# Binder variants against a Sphingomonadaceae CENP-V/GFA protein

The target is a CENP-V/GFA domain-containing protein from Sphingomonadaceae.

Target sequence: MVRLRQSAKGRGAERCADCRIARSAAFEEGCLNLAITGGCQCSAVRYSLEGALPAAYACHCGECKKQSASAFSMSVAIDTANLRWTGDPAMFETVAFSGARKLCYFCANCGTRLWHRGSEDSAAASLKVGTLDDPAGIEPMGHLWVSKMQPGITIAKDVPAFDTQPDDVAAWRTSLVKR

Starting minibinder: GIVEEDKVVNFEGEDIPVLVYYPVDNPKIRVGQFKFKDKSYNLVLTDDGYLVLNEVDENDDDYMAGKLVKHYSPEEVKGMSFEEKIKLALKYLQ

All structures and shifts in binding described here come from computation, not measurement.

## The binder loop at positions 61–64

Round 1 tries D61E, lengthening an aspartate that hydrogen-bonds to target S119 and rests against S122. The change is predicted to make the design bind worse. The glutamate only grazes target S119 and D121, suggesting that the extra carbon carries the carboxylate out of position.

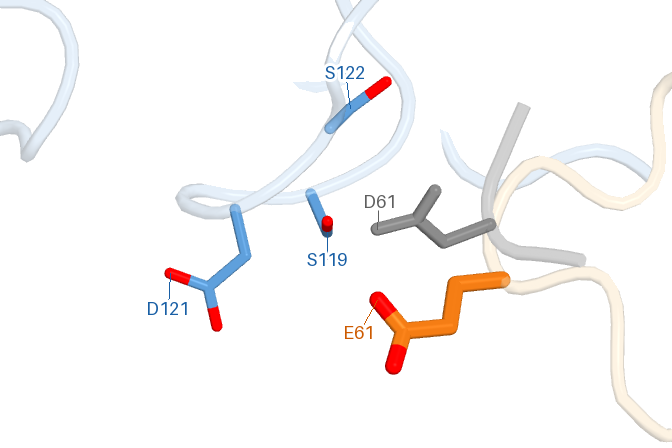
D61E beside target S119, D121 and S122, with the old side chain gray, the new one orange and target residues blue. Dashes in these pictures mark polar contacts in a single prediction; the description keeps to bonds found in a majority of the models.

Round 2 makes M64D, where the methionine lies against target Y57, V169 and R173. The prediction: about the same binding, so M64 stays. The aspartate leaves Y57, keeps the other partners and forms a salt bridge with R173, while binder Y63 shifts its contacts. The charge pair may offset the lost hydrophobic packing.

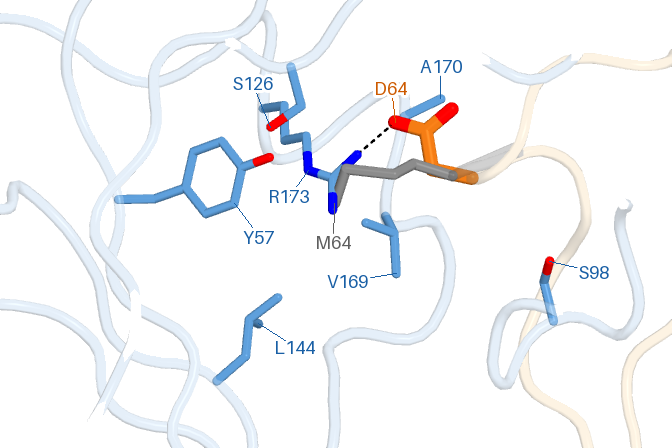
M64D with nearby target residues, including Y57, V169 and R173.

Round 3, D62G, removes a side chain that forms a salt bridge with target R173. Versus the best design so far, this variant is predicted to be a far weaker binder. Glycine merely brushes target S98 and A100, and binder Y63 loses its backbone hydrogen bond to S98. Besides deleting a charge pair, the change probably loosens the loop.

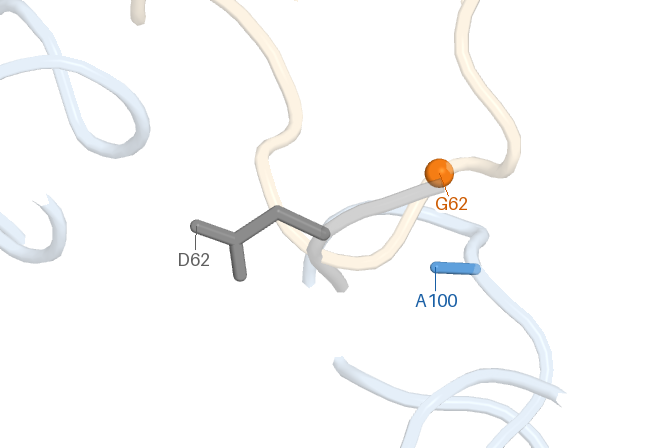
D62G near target A100, with the old binder overlaid on the new pose.

Round 4 returns to the aspartate beside target S119 and S122 with D61T. Once it is introduced, the design is expected to become a weaker binder. Threonine skims target G118 and S122 and makes no bond to S119. Both replacements fare worse, so aspartate's combination of length and charge seems to suit this spot. The starting design remains the best so far.

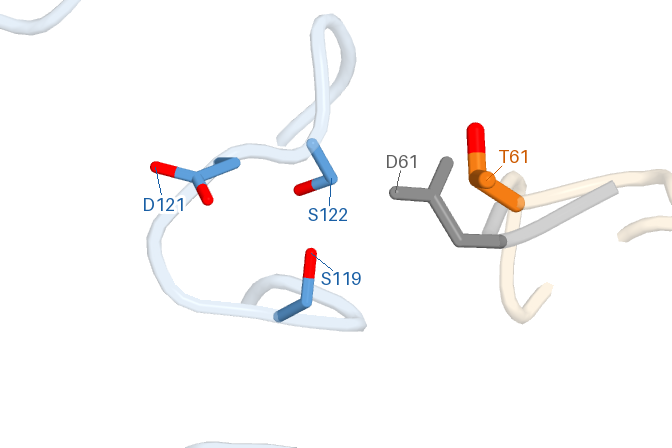
D61T beside target S119, D121 and S122.

## The binder's sheet and adjoining loops

Round 5 makes N54M in strand 5, where asparagine hydrogen-bonds to target Q165 and the backbone of F97. The change strengthens predicted binding and is carried forward. Methionine gives up both bonds and settles against target S98, while binder Y50 and V52 lose contact with target W145. A nonpolar side chain may be cheaper to bury here, but the contacts alone do not explain the gain.

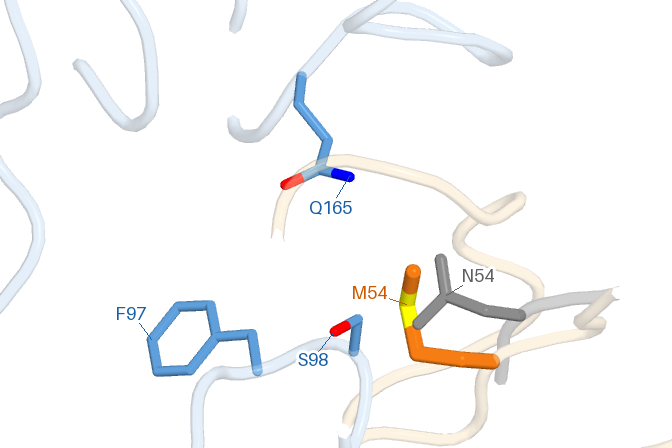
N54M among target F97, S98 and Q165.

Round 6 tries G66R at a loop glycine that lightly touches target D167 and D168. In the model, this makes the design bind far worse, and G66 stays. The arginine lies against target S98 instead of pairing with either aspartate. The loop may need a backbone shape that glycine adopts more easily.

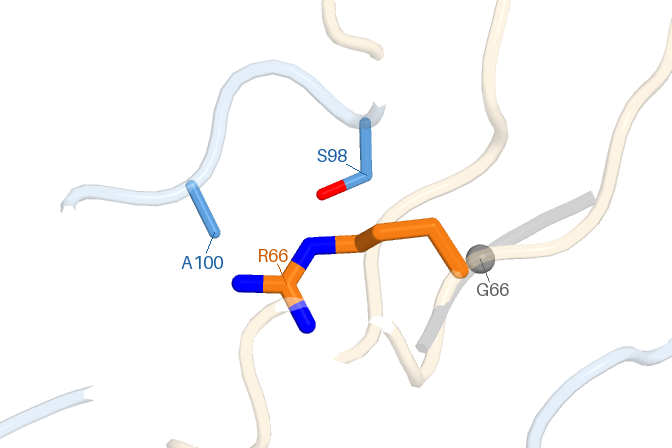
G66R near target S98 and A100.

Round 7 combines E5N and I29A. Binder E5, in strand 1, has no consistent target contact, while the loop residue I29 leans on target V95. The computed result: a far worse binder, and neither change is kept. The variant cannot be placed reliably on the target, so its contacts are unknown. Losing isoleucine's hydrophobic bulk is a plausible cause, but the two changes cannot be separated.

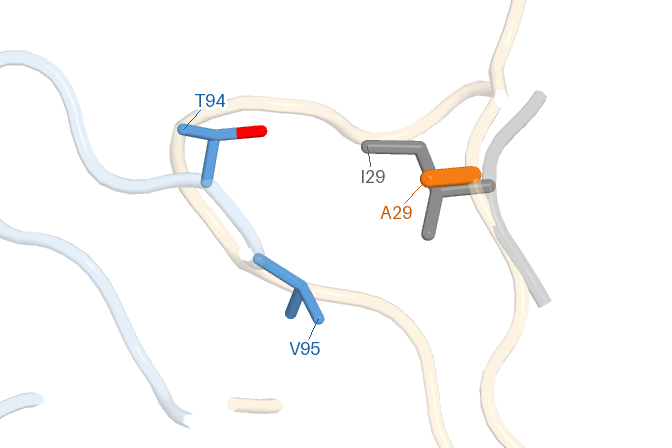
I29A near target T94 and V95, with the variant overlaid on the earlier design's pose.

Round 8 makes V52L in strand 5, where valine only just reaches target F97. Against the best design so far, this variant is predicted to be the stronger binder, and it is kept. Leucine contacts both target F97 and W145, and binder Y50 regains W145, although binder D61 loses its bond to target S119. The longer side chain probably fills the space by the two aromatic rings better.

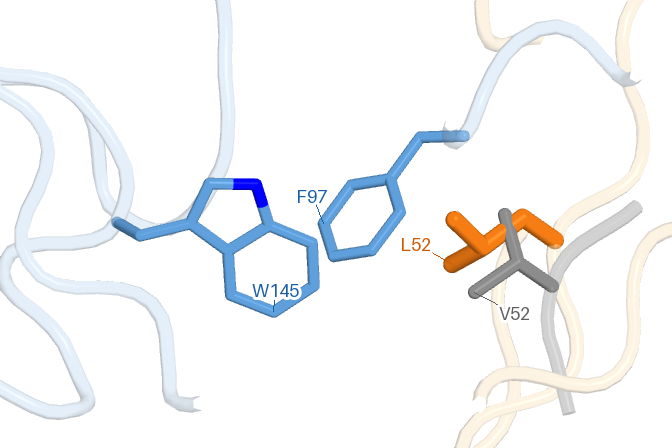
V52L with target F97 and W145.

## Strand 6 and the loop before it

Round 9 tries K67R in strand 6, where lysine sits against target D168. With arginine in place, predicted binding is neither clearly tighter nor weaker, and K67 stays. Arginine touches the same aspartate, so either long, positive side chain seems to serve.

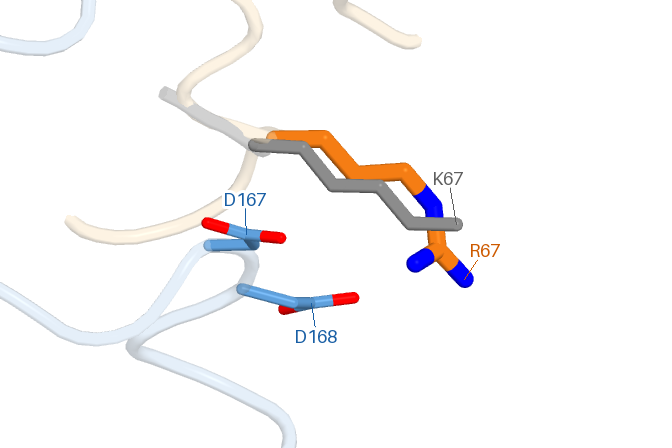
K67R beside target D167 and D168.

Round 10 pairs Y63L with M64V in the loop. The tyrosine nestles among target A96, K102, H116, R117 and G118, and hydrogen-bonds to S126 and, through its backbone, to S98. The methionine touches target Y57 and R173. Together the changes greatly weaken predicted binding and are dropped. Leucine retains only S98, R117 and G118, valine meets target V169, A170 and R173, and binder D62 loses its salt bridge. The missing ring is a likely cause, though this round does not isolate it.

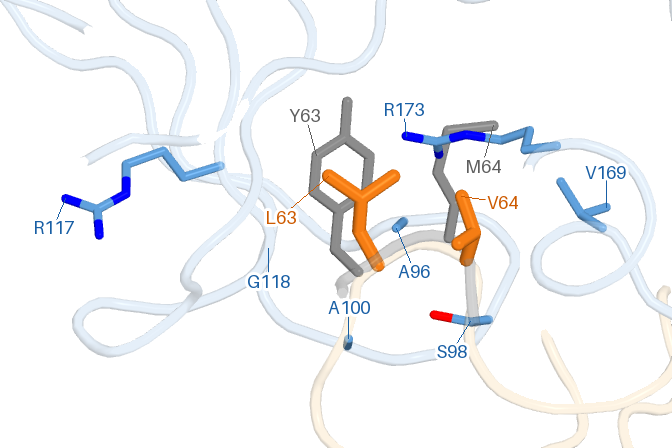
Y63L and M64V amid target residues including A96, S98, R117, V169 and R173.

Round 11 changes that extensively packed tyrosine alone, with Y63H. This is predicted to make the design bind far worse, so Y63 stays. Histidine keeps target S98, K102, H116 and R117 and adds a hydrogen bond to H116, but loses A96, G118 and the bond to S126. A smaller ring apparently cannot replace tyrosine's reach and hydroxyl.

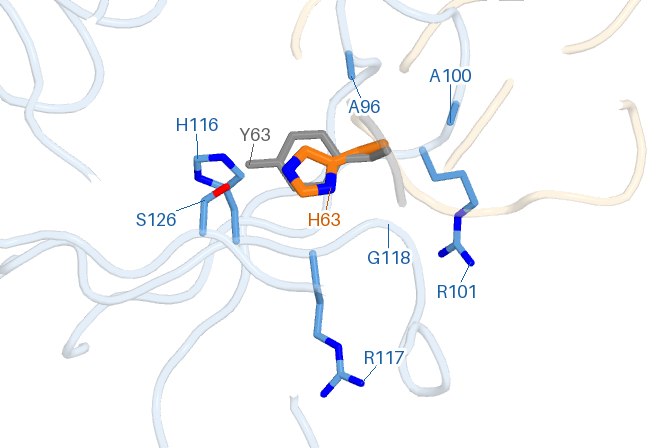
Y63H amid target residues including A96, H116, R117, G118 and S126.

## Strands 3 and 4

Round 12 makes R30M in strand 3, at a position with no lasting target contact. The prediction: essentially no change in binding, and R30 stays. Methionine finds no steady partner either. Binder N26 and D47 pick up contacts with target E63, to no evident benefit.

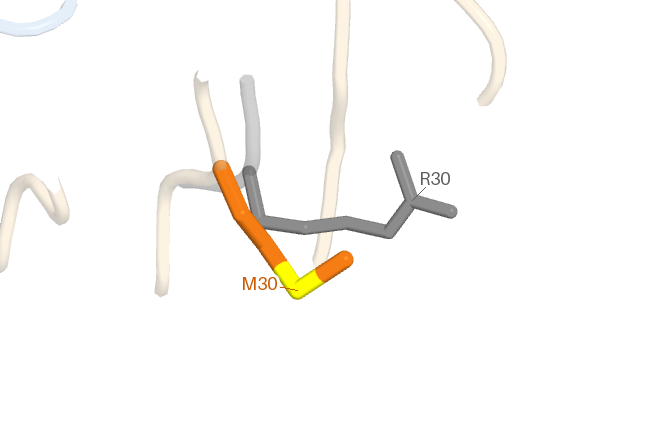
R30M, with no target residue near enough to draw.

Round 13 tries N42S in strand 4, where asparagine hydrogen-bonds to the backbone of target S98 and rests on G99. Compared with the best design so far, the variant is expected to be the weaker binder and is set aside. Serine keeps the bond but loses G99, and binder I29 slips off target V95. Asparagine's packing therefore seems to matter alongside its hydrogen bond.

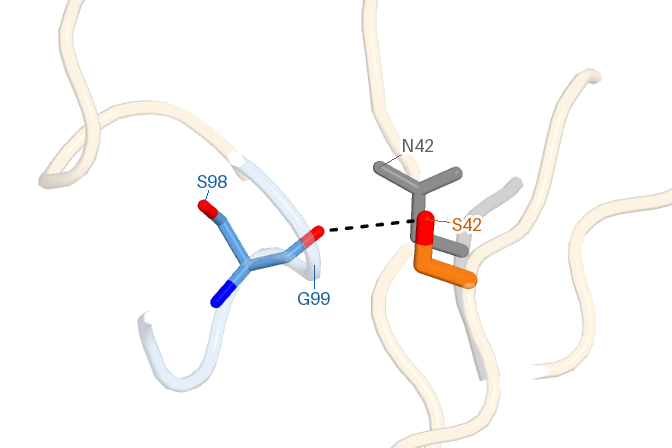
N42S beside target S98 and G99.

## Around target K148, D167 and F92

Round 14, D48V, replaces a loop aspartate that forms a salt bridge with target K148. Once valine is introduced, the design becomes a far weaker binder in the model, and D48 stays. No dependable binding arrangement emerges. Valine cannot balance the lysine's charge and may also suit the loop poorly.

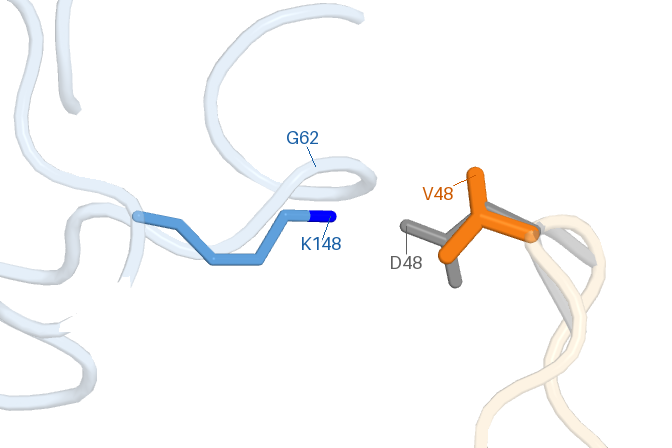
D48V near target G62 and K148, with the variant overlaid on the earlier design's pose.

Round 15 makes L68P in strand 6, where leucine touches target Q165 and shares a backbone-to-backbone hydrogen bond with D167. The change weakens predicted binding and is not kept. Proline lies along target Q165, P166 and D167, but the bond disappears and binder K67 loses target D168. The likely reason is that proline has no backbone NH to donate.

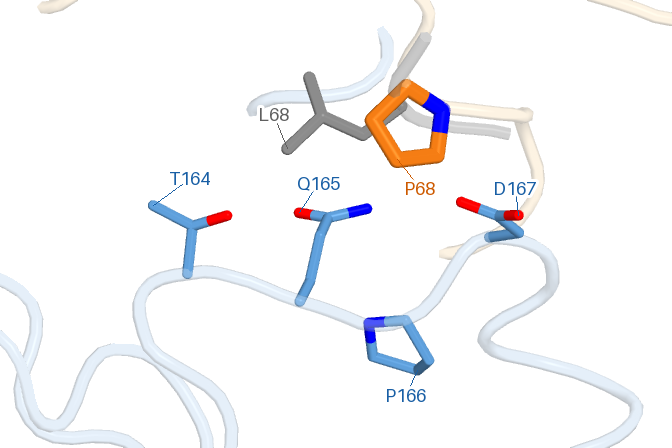
L68P alongside target T164, Q165, P166 and D167.

Round 16 combines D25Y and Y50D. The loop aspartate touches target F92, and the strand 5 tyrosine lies against target W145 and K148. The pair is predicted to make the design bind better, and both are kept. Y25 retains F92 and adds packing and a hydrogen bond with target T94, as binder P23 and N26 lose their contacts there. D50 retains W145 and forms a salt bridge with K148. The broader aromatic surface, the charge pair or both could account for the gain.

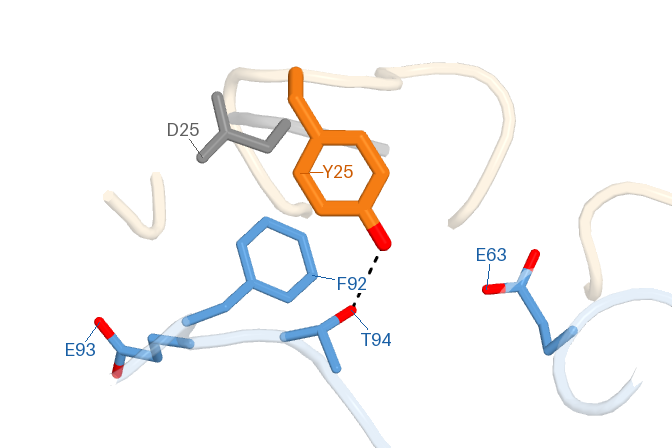
D25Y near target E63, F92, E93 and T94, with the old binder overlaid on the new pose.

## The whole interface

The best design overall carries D25Y, Y50D, V52L and N54M, and is predicted to bind far better than the start, with a confidently modelled interface.

Final sequence: GIVEEDKVVNFEGEDIPVLVYYPVYNPKIRVGQFKFKDKSYNLVLTDDGDLLLMEVDENDDDYMAGKLVKHYSPEEVKGMSFEEKIKLALKYLQ

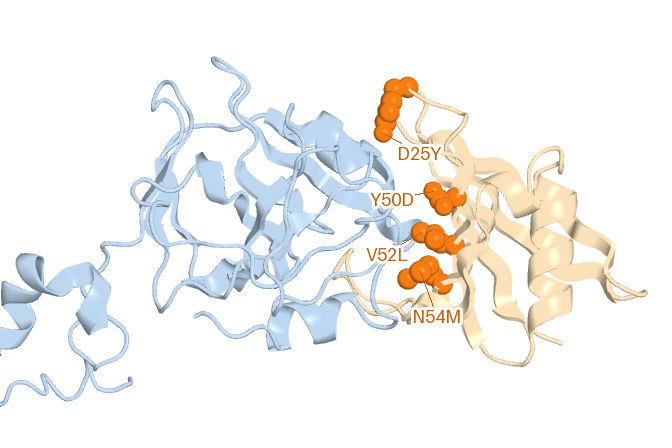
The final complex, with the target pale blue, the binder pale orange and side chains that differ from the start as orange spheres.

The predictions favor a binder whose sheet offers nonpolar side chains to target F97, S98 and W145, with leucine at position 52 and methionine at 54. They favor aspartates at binder positions 48 and 62, opposite target K148 and R173. Tyrosine at 25 and aspartate at 50 are supported only as a pair.

In the binder's loop, the preferred residues include tyrosine at 63, large enough to pack widely and reach target S126, along with aspartate at 61 and glycine at 66. Binder N42 and L68 suit the target's exposed backbone, each combining packing with a hydrogen bond. Positions 30, 64 and 67 tolerate the single changes tried.

The predictions argue against shrinking binder Y63 or N42, removing the charges at 48 or 62, placing arginine at 66 or proline at 68, and combining E5N with I29A.